# Substitutions in a minibinder against a putative transposase

The target is a putative transposase from Candidatus Accumulibacter.

Target sequence: MVLPALDAAADHVFPRLPVRQWVLSVPNRLRYTLQHDPAIETLALRIFVSVVEQALRRSCPAAGADSRIGAVAFIHRFGALLHPHVHFHGIVIEGVFEADASGAASFHESRAPEQTLLDEVQTRIRRRLLRALTRRGVLESEDTETMANWGGFSLDASVRVEGAGRAGLEGLRRTRHPPSRRPLRLGTAPRAHR

Starting binder: MSEFTLQATLQALEIAIDLRLQVPPGASPALRRSIEAFREEAKRRAATIKTLEELEQLIEDINSFAQEQEAKTLEEAAQ

Co-folded model of the target and the binder:
């Protein structure tokens, strides 16, 4: 699991922000290695989060190059029939965070990813992962070229969770400051925040 | 890690708990109660997190529990 870090001012409390689930499926040829080699699992998870962060950062050009995402990521290893299924799940705040000149944190919300962005993200994850595995001797160069053009990888990011849909932990994340109008809220619960 | 970064990640954790700890369709009453009880406990623990280390420990506990429940689900399906 990979958690990005951001050195921002500690006093800011964000309103409930939009969250999107990113799910990457990988080819069956890779599942044994990903399930049985913790170093490769960690490497793959870091590549996944890094490419997603880069995509969100580019979707928010007003944010600086040092902006970061907030995310929780994990790997599912088994399906219901003992067949190994490897999916990477990223629960990603939909946007990027940065510190302003005073050190205070700010949030730049991203638009929902279009299919062209999803295709780019998937392609970059695939290329970086296959190259990294080839460099470590896990794959041969010929295998890497064959895998580059087939649909063993898929990326889904259609699931969005709005602030209103997270009632169970609302008190945990709510601000200790006066209520504010939430300009970044989407769906049924306006606010985003600030 | 700053408190700001921790707070942002805790919002994602709230959603991750709900998504990772879903009761599967057709779960036995005992399995359903076990998953629901752990999910509520995970949410309670999340509410008291003050450090990245506590966050990482909770995430590890969630993954361990989920792996155990996947094994129990498979055992029940084989009956």
């Amino acid at each position: 699991m990979v958690l990005p870090a951001l050195d921002a001012a500690a006093d800011h409390v964000f309103p409930r922000l939009p969250v999107r689930q990113w799910v990457l499926s990988v080819p069956n040829r890779l599942r044994y290695t990903l399930q049985h080699d913790p170093a490769i699992e960690t490497l793959a998870l870091r590549i996944f989060v890094s490419v997603v962060e880069q995509a969100l950062r580019r979707s928010c050009p007003a944010a600086g190059a040092d902006s970061r995402i907030g995310a929780v990521a994990f790997i599912h290893r088994f399906g219901a029939l003992l067949h190994p299924h490897v999916h990477f799940h990223g629960i990603v705040i939909e946007g990027v965070f940065e510190a302003d000149a005073s050190g205070a944190a700010s949030f730049h919300e991203s638009r929902a990813p279009e299919q062209t962005l999803l295709d780019e993200v998937q392609t970059r994850i695939r290329r970086r992962l296959l190259r990294a595995l080839t460099r470590r001797g896990v794959l041969e160069s010929e295998d890497t070229e064959t895998m580059a053009n087939w649909g063993g990888f898929s990326l889904d990011a259609s699931v969005r969770v709005e602030g209103a849909g997270r009632a169970g932990l609302e008190g945990l994340r709510r601000t200790r400051h006066p209520p504010s109008r939430r300009p970044l809220r989407l769906g049924t619960a306006p606010r985003a925040h600030r | 890690m700053s408190e700001f970064t921790l707070q942002a990640t805790l919002q994602a954790l709230e959603i991750a708990i709900d998504l990772r700890l879903q009761v599967p369709p057709g779960a036995s009453p005992a399995l359903r109660r076990s998953i629901e009880a752990f999910r509520e406990e995970a949410k309670r623990r999340a509410a008291t997190i003050k450090t990245l280390e506590e966050l990482e420990q909770l995430i590890e506990d969630i993954n361990s529990f989920a792996q155990e429940q996947e094994a129990k689900t498979l055992e029940e399906a084989a009956q």

All structures and binding outcomes here are computed, not measured.

## A12W and L52I

Q: What do A12W in helix 1 and L52I in helix 3 do to the starting binder?

A: They are expected to reduce affinity. Ala12 rests against target Ala71 and Ile91, whereas Leu52 has no consistent contact. Tryptophan may be too bulky here, though the mutant cannot be placed reliably.

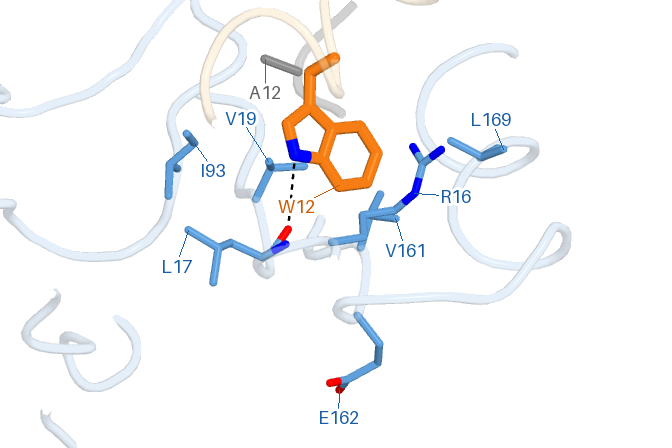
A12W with target Leu17, Val19 and Ile93; close-ups show the old side chain gray, the new one orange and target residues blue. Each close-up shows one of several predicted models, with close polar atoms joined by dashes; the description keeps to bonds found in a majority of the models.

## Q11E and L74G

Q: How does pairing Q11E in helix 1 with L74G in helix 3 fare?

A: Reduced affinity is expected. Gln11 hydrogen-bonds to the backbone of target Phe14, Pro15 and Leu17, and Leu74 touches target Leu81. Glutamate lacks the amide donor and glycine the hydrophobic side chain, so either could be responsible; the mutant's placement is uncertain.

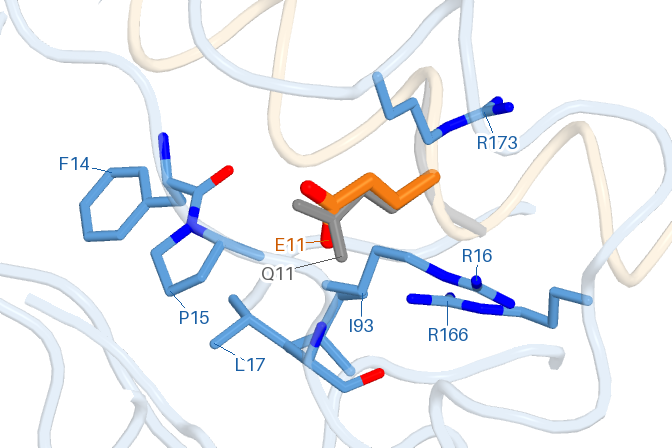
Q11E overlaid on the earlier design's pose, with target Phe14, Pro15 and Leu17.

## Q11G and E14G

Q: What follows from Q11G and E14G in helix 1?

A: This pair is expected to reduce affinity. Glycine removes the Gln11 side chain and may loosen the helix, even at Glu14, which has no steady target partner. No dependable binding mode emerges.

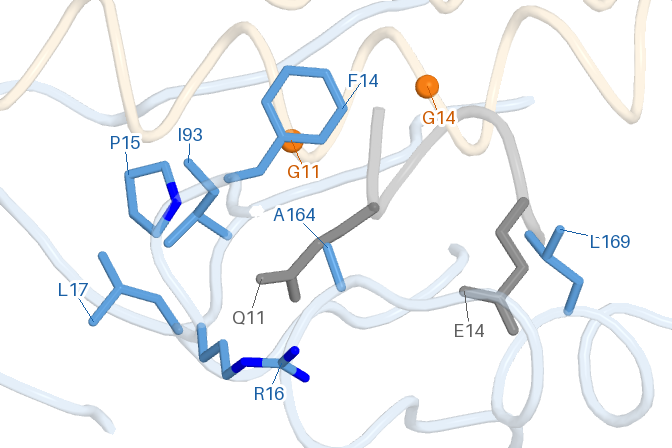
Q11G and E14G with target Phe14, Arg16 and Leu17.

## A12H and A46R

Q: What about A12H with A46R in helix 2?

A: A large reduction in affinity is expected. Ala46 makes no regular contact, so the likelier cause is a larger, polar histidine where Ala12 meets hydrophobic target residues. The mutant's position is too uncertain to confirm this.

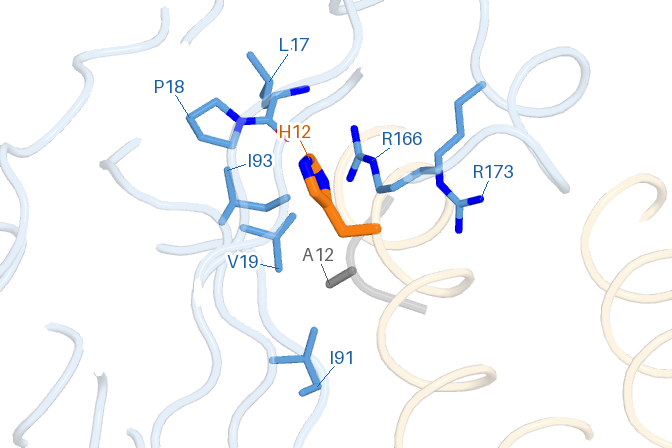
A12H overlaid on the earlier design's pose, with target Leu17, Ile91 and Ile93.

## A16I, L55N, N63Q and Q67M

Q: How does A16I in helix 1 combine with L55N, N63Q and Q67M in helix 3?

A: Together they are expected to reduce affinity greatly. Ala16 fits against target Val72 and Ile91, while Asn63 and Gln67 only graze the target. Isoleucine might crowd the interface, or Asn55 disturb the binder's fold, but no reliable complex settles the matter.

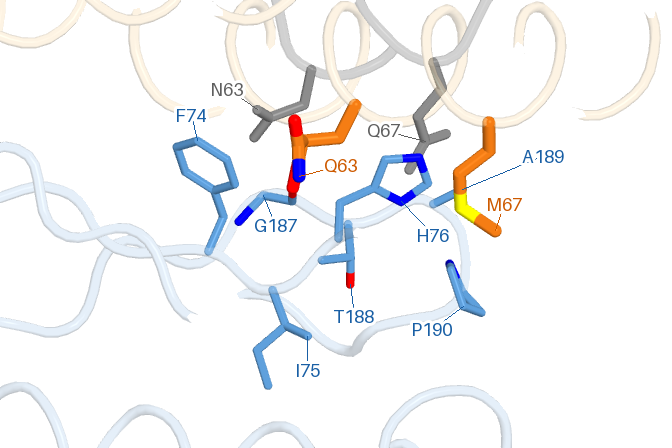
N63Q and Q67M with target Phe74, Ile75 and His76.

## S2D and D18E

Q: What happens with S2D and D18E in helix 1?

A: They are expected to enhance affinity, and this mutant replaces the start as the running best. Neither position steadily touches the target before or after, so their contacts offer no explanation. The binder shifts: Met1 reaches target Phe97, Glu98 and Ala99, while Ala12 leaves target Ala71 and Arg20 leaves target His76.

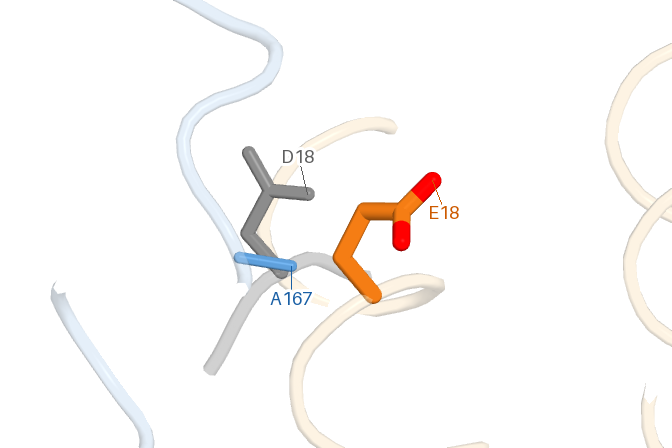
D18E with target Ala167.

## L10F

Q: What does L10F in helix 1 do?

A: It is expected to reduce affinity sharply. The binder sits differently, yet neither side chain consistently meets the target, leaving the cause unclear.

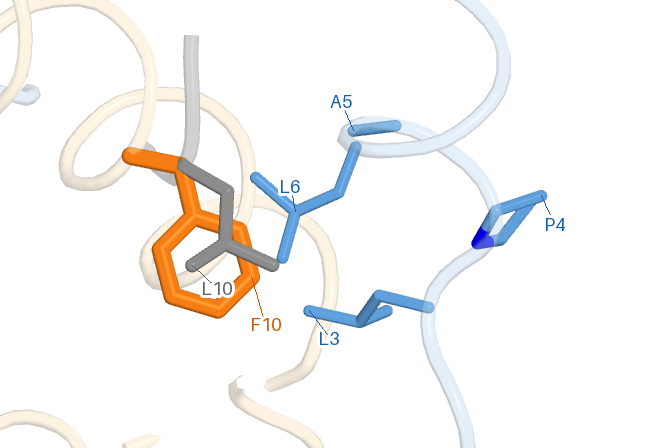
L10F with target Leu3, Pro4, Ala5 and Leu6.

## F4I

Q: How does F4I, early in helix 1, fare?

A: Enhanced affinity is expected, and Ile4 joins the running best. It keeps Phe4's contacts with target Phe97 and Ala105, trading target Phe14 for Ala99. The smaller, branched side chain may let the binder settle better: Ala12 regains target Ala71, Arg20 regains target His76, and Gln67 hydrogen-bonds to target Glu41.

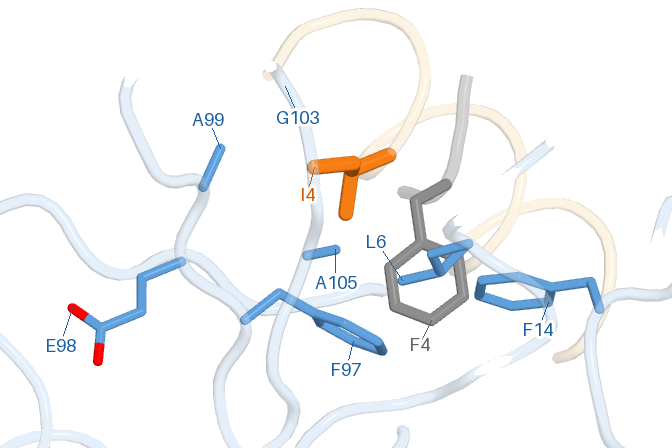
F4I with target Phe14, Phe97, Ala99 and Ala105.

## P25E and N63V

Q: What comes of P25E in a loop with N63V in helix 3?

A: The pair is expected to reduce affinity greatly. Asn63 lies against target Phe74, a contact valine loses, and Arg20 lets go of target Ile75 and His76. Position 25 has no steady contact either way, although losing proline could loosen the loop.

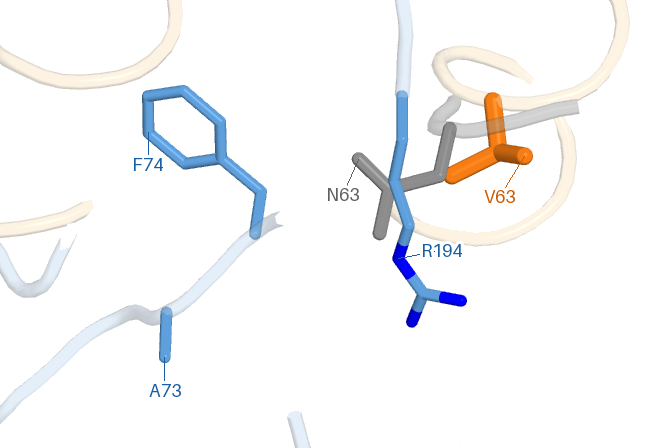
N63V with target Ala73 and Phe74.

## R20N and E70M

Q: What do R20N in helix 1 and E70M in helix 3 bring?

A: Reduced affinity is expected. Arg20 lies along target Phe74 and His76 and hydrogen-bonds to the target's Ile75 backbone. Asparagine, probably too short, keeps only Phe74. Met70 packs more closely with target Arg77 and Phe78, but Gln67 loses its bond to target Glu41.

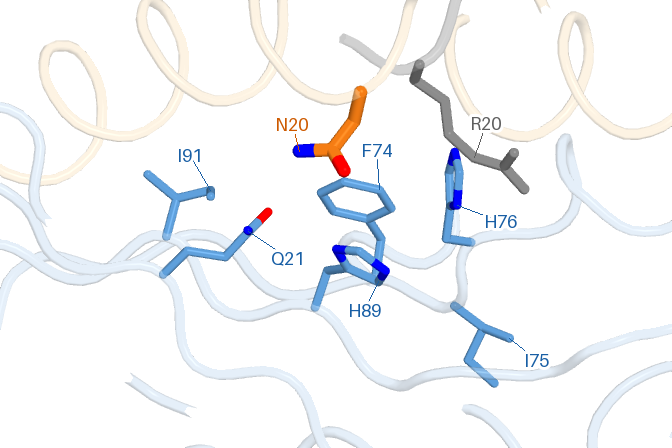
R20N with target Phe74, Ile75 and His76.

## T9N, Q11Y, A12V and A71L

Q: How do T9N, Q11Y and A12V in helix 1 fare with A71L in helix 3?

A: The combination is expected to enhance affinity and becomes the running best. Asn9 hydrogen-bonds to the backbone of target Ala71, which threonine only brushes. Tyr11 keeps target Phe14 and the bond to the target's Leu17 backbone, exchanging target Pro15 and Arg16 for packing against Leu17 and Ile93.

Val12 adds target Gly70, Val72 and Ile93 to alanine's contacts, suggesting room for modest hydrophobic growth, though apparently not for tryptophan or histidine. Leu71 newly reaches target Phe78. No single substitution can take the credit.

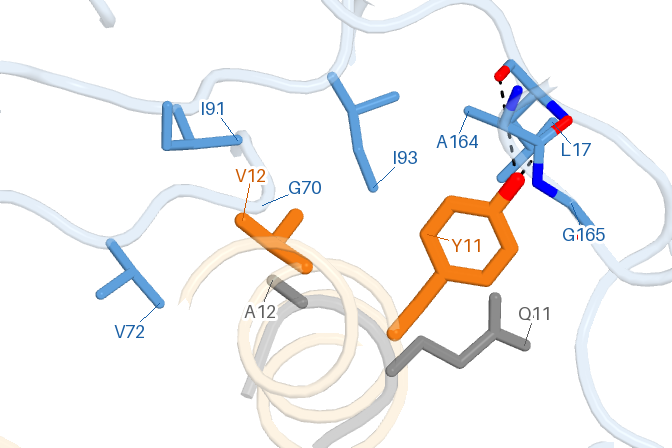
Q11Y and A12V with target Leu17, Val72, Ile91 and Ile93.

## E14A and N63V

Q: What results from E14A with N63V?

A: Affinity is expected to be much reduced. Asn63 now hydrogen-bonds to target Glu41 and the target's Ile75 backbone; nonpolar valine retains only the packing against target Phe74. Position 14 moves from target Leu169 to Leu172, and binder Ala16 and Leu19 lose hydrophobic contacts.

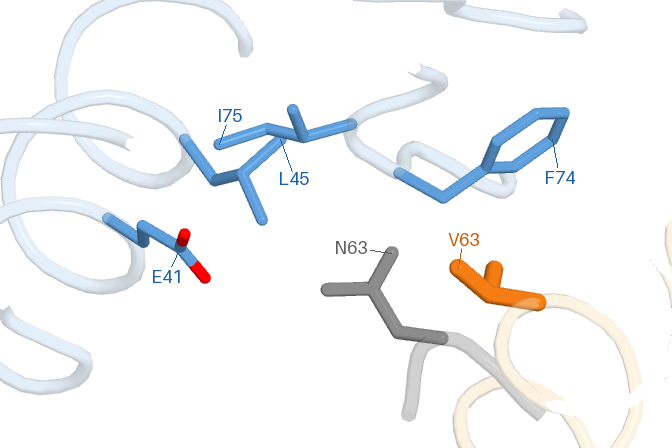
N63V with target Glu41, Phe74 and Ile75.

## A8P and E14A

Q: What about A8P and E14A, both in helix 1?

A: They are expected to reduce affinity greatly. Pro8 keeps alanine's contacts with target Phe14 and Phe97, but lacks a backbone NH and may distort the helix. Ala14 exchanges target Leu169 for Gly168, and Met1 leaves target Arg68 and Glu98.

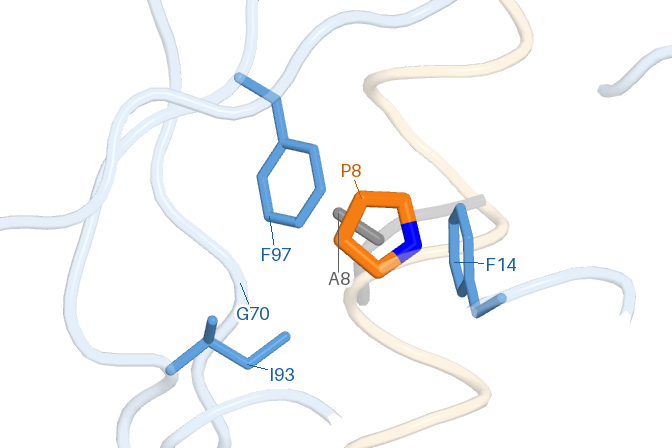
A8P with target Phe14 and Phe97.

## L74F

Q: What does L74F, late in helix 3, do?

A: Affinity is expected to stay about the same, so the running best keeps leucine. Both side chains lean on target Phe78 and Leu82, suggesting either hydrophobic shape serves. A new hydrogen bond from Glu70 to the target's Phe78 backbone brings no evident gain.

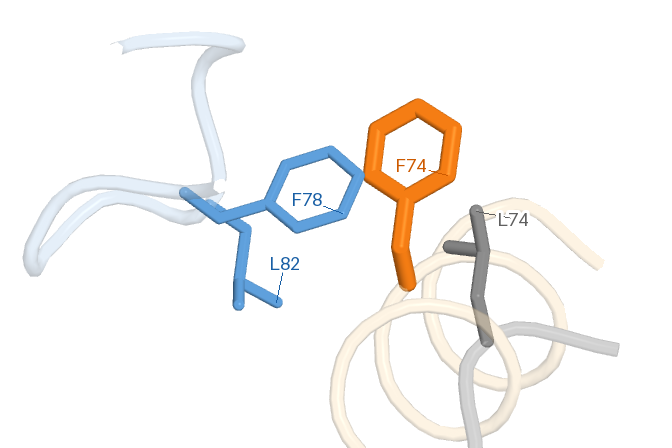
L74F with target Phe78 and Leu82.

## A8I, I15Y, Q22S and K50E

Q: How do A8I and I15Y in helix 1 fare with loop substitutions Q22S and K50E?

A: A steep reduction in affinity is expected. Ile8 trades target Phe14 for Leu6 and Ile93, and Tyr15 presses on target Val19 and Val161, which Ile15 merely skims. Neither loop position engages the target. The added bulk may displace the binder, since Arg20 and Gln67 lose hydrogen bonds to target His76 and Glu41, respectively.

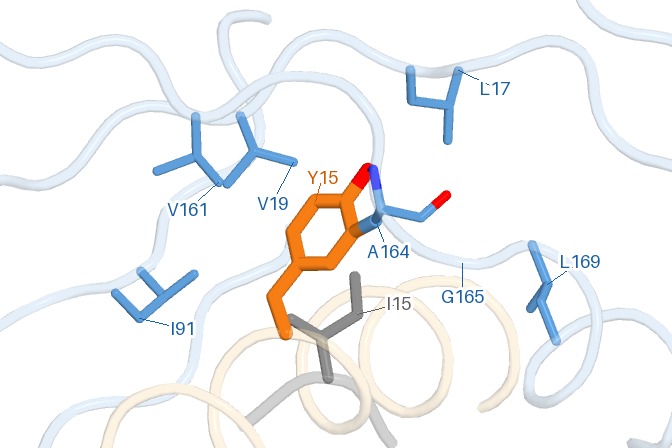
I15Y with target Val19, Ile91 and Val161.

## E14G and R20M

Q: What follows from E14G with R20M?

A: This mutant is expected to reduce affinity. Gly14 loses target Leu169. Met20 still touches target Phe74 but, lacking arginine's polar tip, gives up the hydrogen bonds to target Ile75 and His76. Alongside R20N, this suggests that both reach and donor groups matter here.

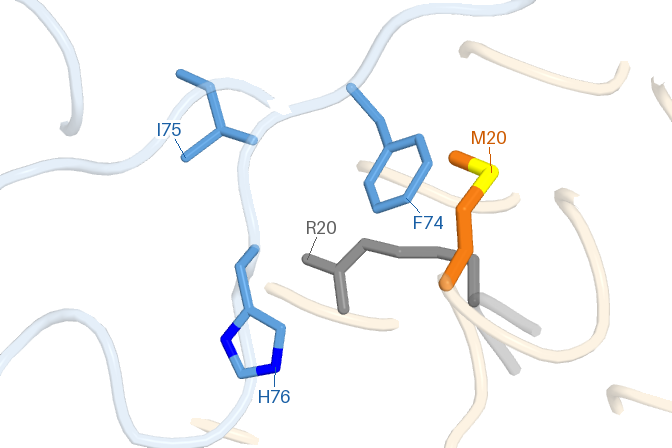
R20M with target Phe74, Ile75 and His76.

## N63F and Q67N

Q: What happens with N63F and Q67N in helix 3?

A: Greatly reduced affinity is expected. Phe63 cannot reproduce asparagine's hydrogen bonds to target Glu41 and Ile75. The shorter Asn67 loses glutamine's bonds to target Glu41 and Arg77. Disruption of this polar network probably contributes.

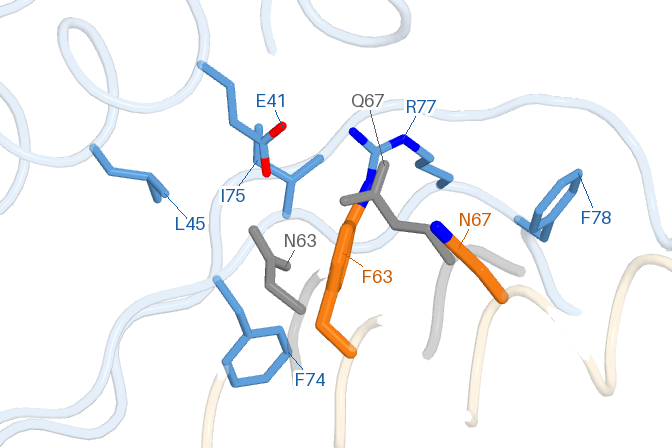
N63F and Q67N with target Glu41, Ile75 and Arg77.

## The overall best design

The best design carries S2D, F4I, T9N, Q11Y, A12V, D18E and A71L. Its modelled interface is confident, and together these substitutions are expected to enhance affinity greatly over the start.

Final binder: MDEITLQANLYVLEIAIELRLQVPPGASPALRRSIEAFREEAKRRAATIKTLEELEQLIEDINSFAQEQELKTLEEAAQ

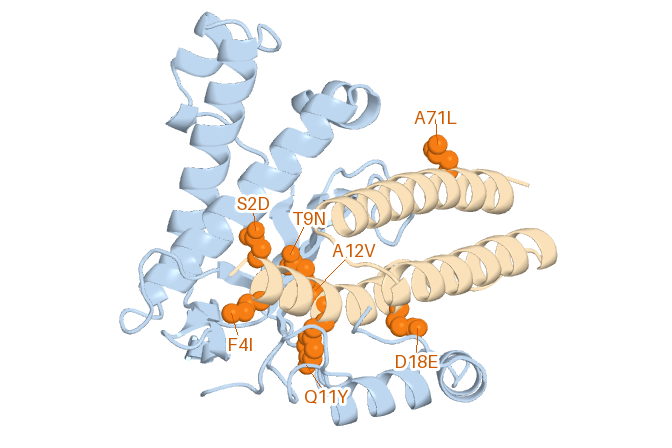
The final complex, with the target pale blue, the binder pale orange and side chains that differ from the start as orange spheres.

## What this target wants

Along binder helix 1, the predictions favor carefully sized hydrophobic side chains: Ile4 and a small Ala8 against target Phe97, Tyr11 by target Phe14 and Leu17, and Val12 against target Val72, Ile91 and Ile93. In helix 3, Leu71 covers target Phe78, as does either leucine or phenylalanine at position 74.

They also favor hydrogen-bonding side chains: Asn9 for the target's Ala71 backbone, a long Arg20 for target Ile75 and His76, and the amides Asn63 and Gln67 for target Glu41.

They disfavor rings at binder position 12, phenylalanine at 10, glutamate at 11, added bulk at 8 and 15, glycine or proline within helix 1, and replacing Glu14, Arg20, Asn63 or Gln67. Most of these preferences are inferred from combined substitutions, so individual contributions remain uncertain.